# An antibody Fv against an actinomycete SCO1664 family protein

The starting design is an antibody Fv that sits across several strands and loops of its target, a SCO1664 family protein from Actinomycetes, possibly just one domain of it.

Target sequence: MSEPDGLTPPLALAAEGRDGVSVEDAVTLLSAGELSIEGRVMDASNASFYCAVTDGVRTAACVYKPVAGERPLWDFPDGTLAEREVAAYEVSAATGWGIVPPTVYREGPAGPGMVQLWIDVDESVDVGRLMRRRDLERLREIAVFDAVINNSDRKGGHLLPTVDGEVYGIDHGVTFSVDDKLRTV

Starting design: VH: EVQLVQSGPEVKKPGASIKVSCRASGYTLDDPDMTWVRQAPGQGLEWMGWIHFKLNVSNSAQKFQGRVTMTTDTSTSTAYMEVRSLRSDDTAVYYCARDVEEDYSDEYGDYWGQGTLVTVSS VL: DIVMTQSPLSLPVTLGQPASISCRSSRGLDVQFGKKDFNWFQQRPGQSPRRLIHNKSRRFSGVPDRFSGSGSRTDFTLKISRVEAEDVGVYYCMQFVQGADTFGQGTKVEIK

Computed backbone of the complex, before any changes:
Amino acid sequence: MSEPDGLTPPLALAAEGRDGVSVEDAVTLLSAGELSIEGRVMDASNASFYCAVTDGVRTAACVYKPVAGERPLWDFPDGTLAEREVAAYEVSAATGWGIVPPTVYREGPAGPGMVQLWIDVDESVDVGRLMRRRDLERLREIAVFDAVINNSDRKGGHLLPTVDGEVYGIDHGVTFSVDDKLRTV
Amino acid sequence: EVQLVQSGPEVKKPGASIKVSCRASGYTLDDPDMTWVRQAPGQGLEWMGWIHFKLNVSNSAQKFQGRVTMTTDTSTSTAYMEVRSLRSDDTAVYYCARDVEEDYSDEYGDYWGQGTLVTVSS
Amino acid sequence: DIVMTQSPLSLPVTLGQPASISCRSSRGLDVQFGKKDFNWFQQRPGQSPRRLIHNKSRRFSGVPDRFSGSGSRTDFTLKISRVEAEDVGVYYCMQFVQGADTFGQGTKVEIK
Repeated sequence: MSEPDGLTPPLALAAEGRDGVSVEDAVTLLSAGELSIEGRVMDASNASFYCAVTDGVRTAACVYKPVAGERPLWDFPDGTLAEREVAAYEVSAATGWGIVPPTVYREGPAGPGMVQLWIDVDESVDVGRLMRRRDLERLREIAVFDAVINNSDRKGGHLLPTVDGEVYGIDHGVTFSVDDKLRTV
Repeated sequence: EVQLVQSGPEVKKPGASIKVSCRASGYTLDDPDMTWVRQAPGQGLEWMGWIHFKLNVSNSAQKFQGRVTMTTDTSTSTAYMEVRSLRSDDTAVYYCARDVEEDYSDEYGDYWGQGTLVTVSS
Repeated sequence: DIVMTQSPLSLPVTLGQPASISCRSSRGLDVQFGKKDFNWFQQRPGQSPRRLIHNKSRRFSGVPDRFSGSGSRTDFTLKISRVEAEDVGVYYCMQFVQGADTFGQGTKVEIK
């Protein structure tokens, strides 16, 4: 009998001056790879799972949010939060800003849902202090992006700074409302 | 009042299996997770796993994978945890607990069963 | 894999005096998917555990305000501002991120 060696580590995306997987190859892996649940993610809004996805050559860590695990919201149709996450990625990709990590809609162990690449975060960065940096162009891009998709729930835990100085945005399930619902504190 | 009431203590021989029950009152098990924790005599707490009732998925700590099964029965509001191929080092008190999800409110309870002593001896 | 390390493992205290328990995570806890759900538990002699603190610093209902939690990333602290006799027991830090064993080894609090 063998025991598992632990959780699958994050897969690095290619960056300038750094080896890694292209966004296109990551999307292909997320879309077609074999998905397996390794753990649970604490997300009060939806059931969320830490997963491995593999094609036999590469393996990546990802988050899987099945449609069946979505909690109803009074101002959103049931069963659309996973698709809104994918739509947020498509808008991010179309702007060229690369705010949202590679995200796909696919079948998984608990039915269809969203699958998004797990980002290896620079844990030395104080996200609370980062969010207060109004002089950073990247945060302005994220703020504009949030307004475009009508994001009503941006929190500090939704910003993922990396060692390369990049910042990603995640958790866009509460977006694309037909009403203007930009929720600010 | 919410309560989790577990099955009584048991003595088992090595190689046997044990199924501990955890009956909830004051709420139904069609809400989310139940967590299982054990505590060997004189030792600390050890997380065993969780079950997400609605999605029919569960996961256990790596050391238990392959020999622990968690299930629920909504008609009786009861969760079950079974350990197969028992060894003497599985002697412990086994607890069920409501797996409390973070939400927008701080008003929720922390609920634990009374514990079930399982003794594995020849 | 995540290892939670508590210090001290044994803490004799004087009634009415402050007490402090430290917990260090082998991996940072401030990232991804909202809350990292860092917790402090108390287990009084002969009782089931109960949760005192969740989300690093939020007290559960019914927990006296003499208990406070603080910390970030890898370093967390539980403080008792004025120890009372009922505070005797074992205290555990715990977090749940990405599965795995997540409890600290426990700190036994005793009255001197």

HC and LC mark the binder's heavy and light chains, each numbered sequentially; residues without either label belong to the target. All structures and effects on binding here come from computation, not experiment.

HC Trp50, HC Leu55 and HC Val57 gather around Phe49, while HC Asp33 forms a salt bridge with Arg40. LC Phe96 lies against Arg40 and Met42, and LC Gln32 and LC Phe33 meet Trp118. This is our initial working design.

## CDR-H2 and CDR-L3

Do HC K54G and HC L55F together raise, lower or preserve predicted binding? They lower it sharply. HC Lys54 donates a hydrogen bond to the Ala68 backbone, and HC Leu55 fits against Phe49, Ala68 and Gly69. The variant cannot be placed reliably, so its contacts are unknown. Glycine cannot supply that side-chain bond, and phenylalanine may be too bulky, but either edit could be responsible.

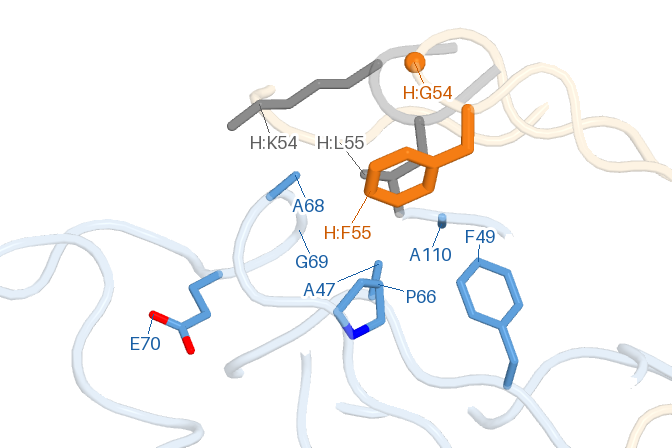
HC L55F and HC K54G near Phe49, Ala68 and Gly69, with old side chains gray, new ones orange and target residues blue. Only one of the repeated predictions is pictured each time, with dashes for its possible hydrogen bonds; only those that persist from model to model count as bonds in the text.

With HC H52L, HC L55I, HC D99E and LC F96K, would the binder hold on more firmly? No, far less firmly, by prediction. No trustworthy pose emerges. HC His52 normally touches Ala47, while HC Asp99 has no steady partner. Isoleucine branches closer to the backbone than leucine and might fit poorly beside Phe49, and LC Lys96 could bring an unwelcome positive charge near Arg40.

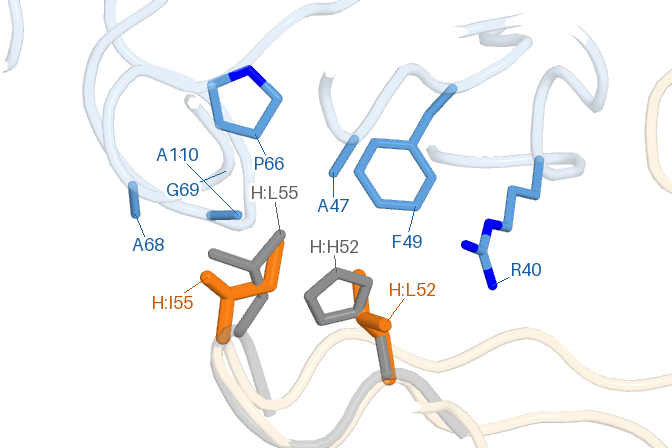
HC L55I and HC H52L near Ala47, Phe49 and Ala68.

Would HC L55V, LC G28S, LC D37S and LC F96G hurt how this binder sticks? Yes, they are predicted to hurt. The shorter HC Val55 keeps Phe49 and Ala68 but loses Gly69, and LC Gly96 gives up Arg40 and only grazes Met42. LC Ser28 gains packing on Glu123, while LC position 37 stays out of contact. As the pose shifts, LC Arg27 pairs with Asp5, but the hydrogen bonds to Ala68 and Trp118 disappear. The lost packing and bonds probably outweigh the gains.

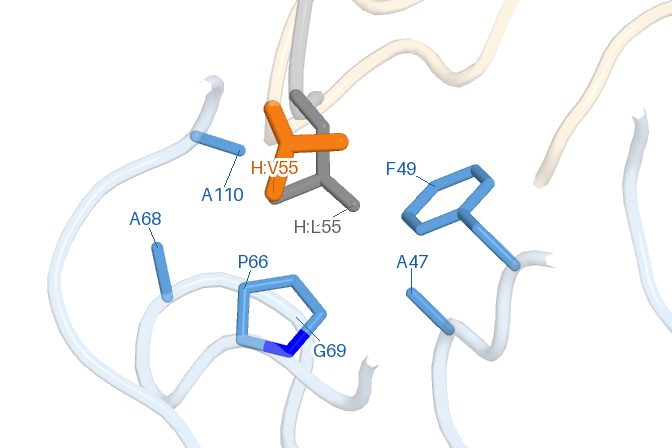
HC L55V beside Phe49, Ala68 and Gly69.

Is binding better after LC D37V and LC F96Y, or not? Not better; it is computed to be about the same. Neither residue at LC position 37 makes steady contact. LC Tyr96 loses Arg40 but still covers Met42, suggesting that an aromatic ring on that methionine is enough here. We keep the starting design.

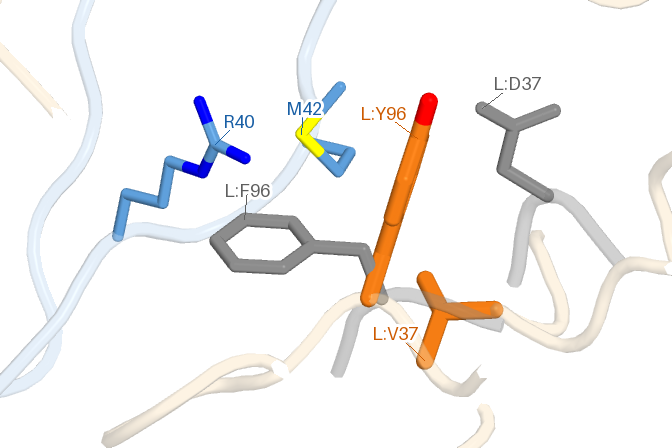
LC F96Y and LC D37V, shown with Arg40 and Met42.

If you tried HC L55E, LC G28R, LC G34Y and LC F96V, what would you anticipate? A steep predicted decline. The model finds no dependable pose. Glutamate would put a charge on the nonpolar patch around Phe49, and valine removes the ring over Met42. The two LC glycines contribute little contact, but replacing them could distort their loop.

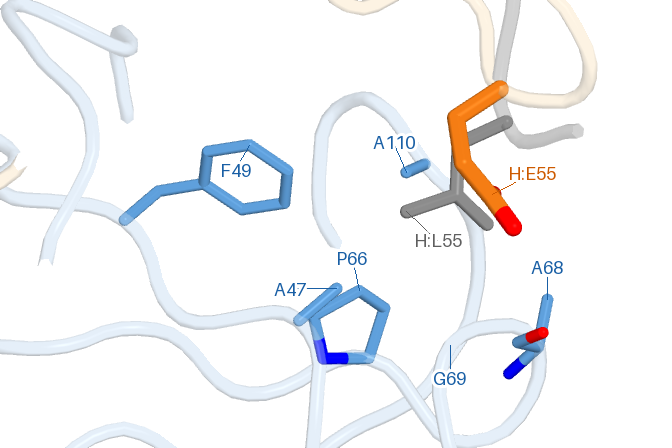
HC L55E near Phe49, Ala68 and Gly69, with the variant laid onto the earlier design's pose.

## CDR-L1 and the heavy-chain loops

Is the variant with LC Q32K and LC D37E a stronger binder? No, it is expected to bind about as well. Like glutamine, LC Lys32 packs on Trp118 and bonds to the Ile119 backbone. It trades the hydrogen bond with Trp118 for packing on Val121 and a salt bridge with Asp120, while LC Glu37 finds no partner. The trade seems even, perhaps because exposed charges are already well served by water. Neither edit is kept.

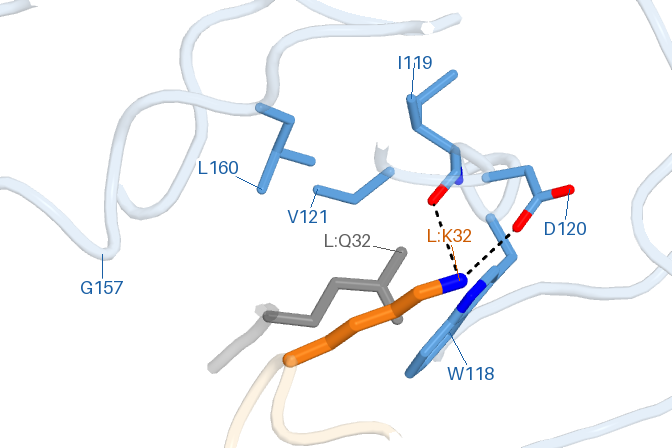
LC Q32K among Trp118, Ile119, Asp120 and Val121.

What do HC L55M, HC V100I, LC K35I and LC D37M do to predicted binding? They lower it greatly. The pose becomes too uncertain to read. Of the original residues, only HC Leu55 has substantial target contacts; LC Lys35 just brushes Met42. Flexible methionine may fill leucine's place less well, although the other edits could disturb the loops.

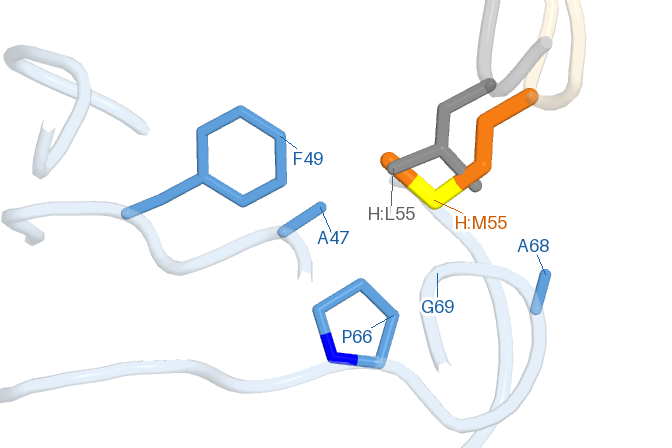
HC L55M near Phe49, Ala68 and Gly69.

Given HC D33Y and LC Q32R, would the binder grip more firmly? Yes, much more firmly, the model predicts. HC Tyr33 gives up aspartate's salt bridge but packs on both Arg40 and Phe49. An aromatic ring suits such neighbors, since it can lie against either a guanidinium group or another ring. LC Arg32 loses the hydrogen bond to Trp118 but keeps the packing there and the Ile119 backbone bond, and also reaches Leu160.

The pose shifts, bringing HC Trp50 onto Ile37 and HC Val57 onto Ala110, while HC His52 leaves Ala47 and LC Gln98 leaves Tyr50. Broader packing plausibly explains the gain, though we cannot divide the credit. Both edits enter the working design.

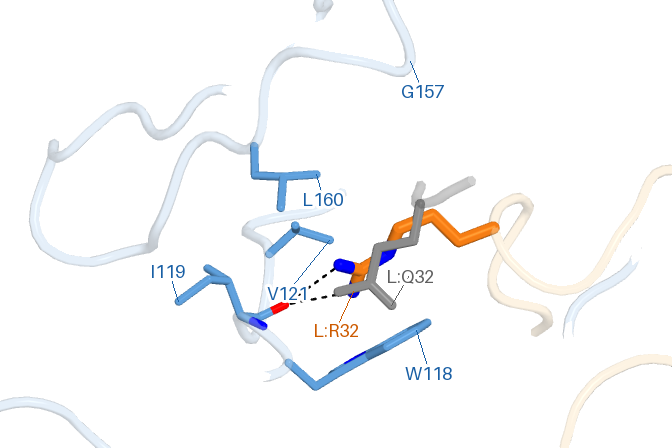
LC Q32R beside Trp118, Ile119 and Leu160.

Would HC W50Q, HC E101G, LC R32T and LC G99Y weaken the hold? Yes, they are predicted to weaken it severely. HC Trp50 spans Ile37, Gly39, Arg40 and Phe49, whereas glutamine engages only Arg40, albeit with a hydrogen bond. LC Thr32 loses Ile119 and Leu160 and hardly reaches Trp118, and HC Gly101 loses most of the contact with Met42. LC Tyr99 does gain packing from Ile37 through Arg40 and a backbone bond to Glu38. But the pose moves, and HC Val57 and HC Asn59 lose contacts, so the new ring apparently cannot make up for the rest.

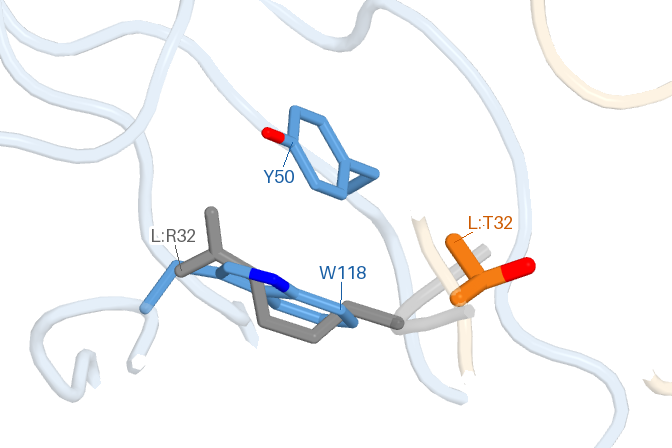
LC R32T near Tyr50 and Trp118, with the old binder laid onto the new pose.

Does binding improve after HC D99E, HC E101Y, LC D30S and LC V31K? It does, according to the prediction. LC Asp30 only skims Trp118 and Glu123, but serine hydrogen-bonds to Glu123. LC Lys31 comes just within reach of that glutamate, and LC Arg32 adds Val121. Replacing an acid with a donor and adding a positive charge nearby should suit Glu123. Neither new HC residue makes steady contact, and HC position 101 actually loses Met42, so the contacts show no benefit from those two edits. All four are carried forward.

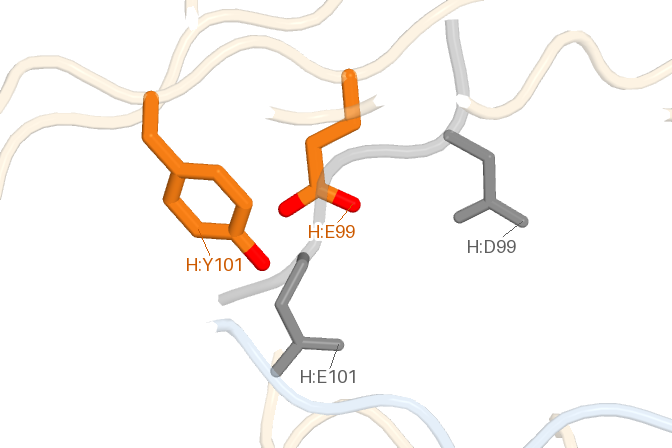
HC E101Y and HC D99E, with the old binder laid onto the new pose and no target residue close enough to draw.

## Around Trp118, Met42 and Arg40

What would you expect from LC R32V with LC F96D? A decline in predicted binding. Valine retains Trp118 but loses Val121, Leu160 and the Ile119 bond. LC Asp96 forms no salt bridge with Arg40 and scarcely meets Met42. LC Phe33 also trades Leu7, Tyr50 and its backbone bond with Met42 for Val41 and Ile170. Both new side chains seem too short to do their predecessors' work.

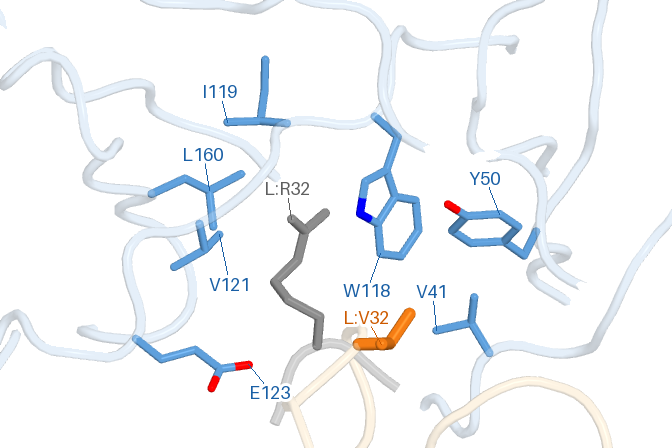
LC R32V near Trp118, Ile119, Val121 and Leu160.

Do LC K35L and LC G99T make a stronger binder? No, a weaker one, as modelled. LC Thr99 packs on Leu7, which glycine only brushes, while LC Leu35 loses lysine's faint contact with Met42. LC Lys36 picks up Met42, and LC Arg32 lets go of Val121. These small exchanges do not clearly explain the decline.

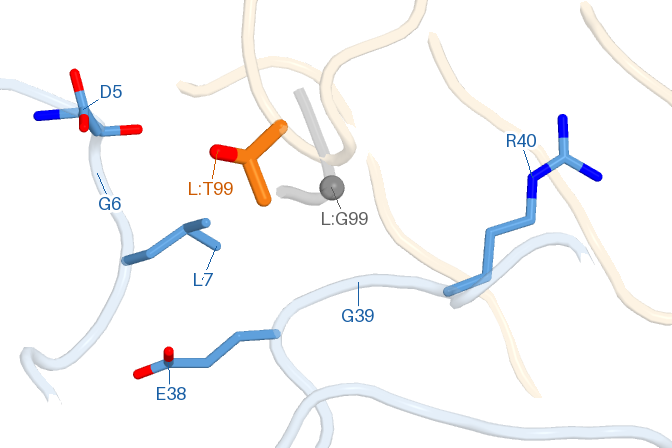
LC G99T near Leu7, Glu38 and Gly39.

Do HC D103E and LC K35L raise, lower or preserve predicted binding? They lower it. Only marginal contacts vanish, those of HC Asp103 with Arg71 and LC Lys35 with Met42, which hardly accounts for the result. Both variants carrying LC K35L fare worse, making it a suspect, but it is never tested alone.

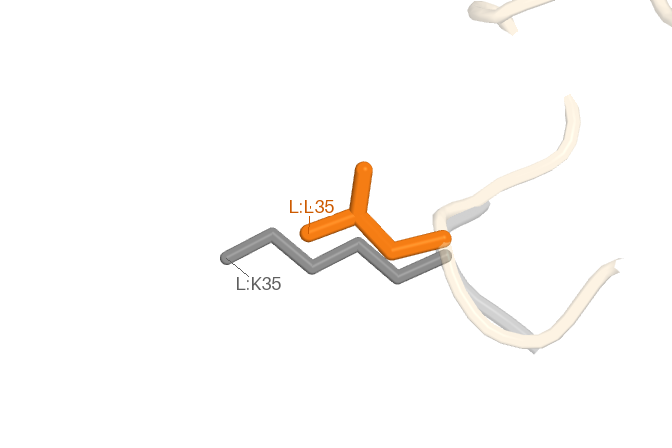
LC K35L, with no target residue close enough to draw.

With HC Y33Q, HC D103Q, LC K31P and LC K35R, would the hold be firmer? No, it is predicted to be far weaker. HC Gln33 hydrogen-bonds to Arg40 but loses the ring's packing on Arg40 and Phe49, and HC Gln103 has no steady contact. LC Pro31 packs on Val121 and Glu123, and LC Arg35 gains a salt bridge with Asp43. Yet the pose shifts: HC Val57 leaves Phe49, and the bonds from LC Ser30 to Glu123 and LC Phe33 to Met42 break. The missing ring and a loop constrained by proline are both plausible causes.

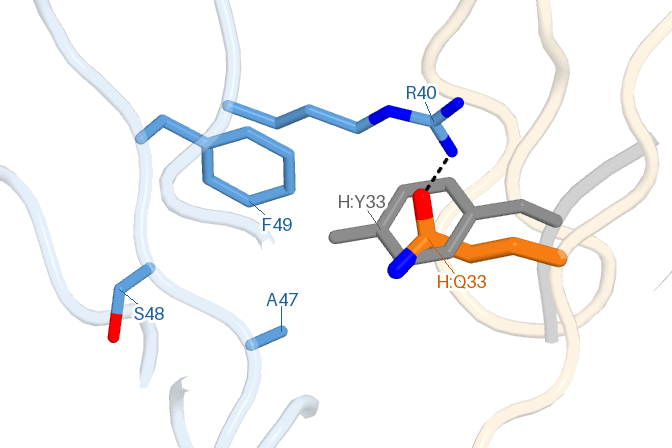
HC Y33Q beside Arg40 and Phe49.

## What the target wants

The best design carries HC D33Y, HC D99E, HC E101Y, LC D30S, LC V31K and LC Q32R. It has a confidently modelled interface and is predicted to bind far better than the start.

Final design: VH: EVQLVQSGPEVKKPGASIKVSCRASGYTLDDPYMTWVRQAPGQGLEWMGWIHFKLNVSNSAQKFQGRVTMTTDTSTSTAYMEVRSLRSDDTAVYYCAREVYEDYSDEYGDYWGQGTLVTVSS VL: DIVMTQSPLSLPVTLGQPASISCRSSRGLSKRFGKKDFNWFQQRPGQSPRRLIHNKSRRFSGVPDRFSGSGSRTDFTLKISRVEAEDVGVYYCMQFVQGADTFGQGTKVEIK

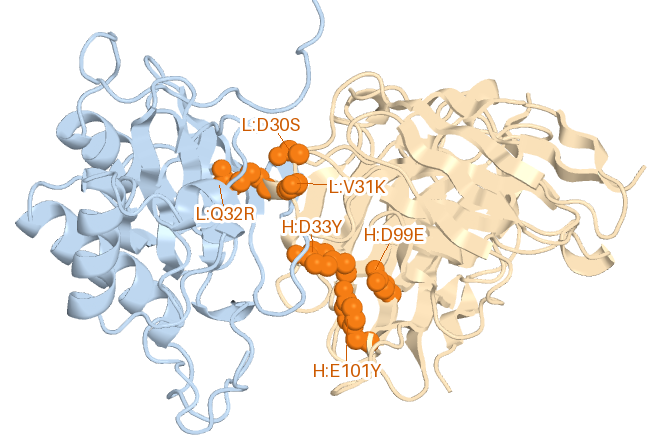
The whole final complex, with the target pale blue, the binder pale orange and side chains that differ from the start as orange spheres.

The predictions favor broad packing around Arg40 and Phe49, with aromatic rings at HC Tyr33 and HC Trp50 and aliphatic side chains at HC Leu55 and HC Val57. Polar contacts surround this core: HC Lys54 and HC Asn59 bond to the backbones of Ala68 and Glu38, HC Asp30 pairs with Arg71, and LC Asp101 pairs with Arg40.

On the light chain, they favor a long hydrogen-bond donor at position 32, such as arginine, to lie along Trp118 and reach the Ile119 backbone. LC Ser30 supplies a small donor for Glu123, and LC Phe33 packs on Leu7, Tyr50 and Trp118. LC position 96 appears to need an aromatic ring over Met42, while LC position 37 tolerates valine or glutamate in the combinations tried.

The predictions argue against replacing HC Leu55, shortening LC position 32, removing the ring at LC position 96, trading the HC rings for glutamine or, more tentatively, losing LC Lys35. Each warning rests on combined edits, but together they suggest that a new salt bridge or hydrogen bond rarely repays lost packing on this target.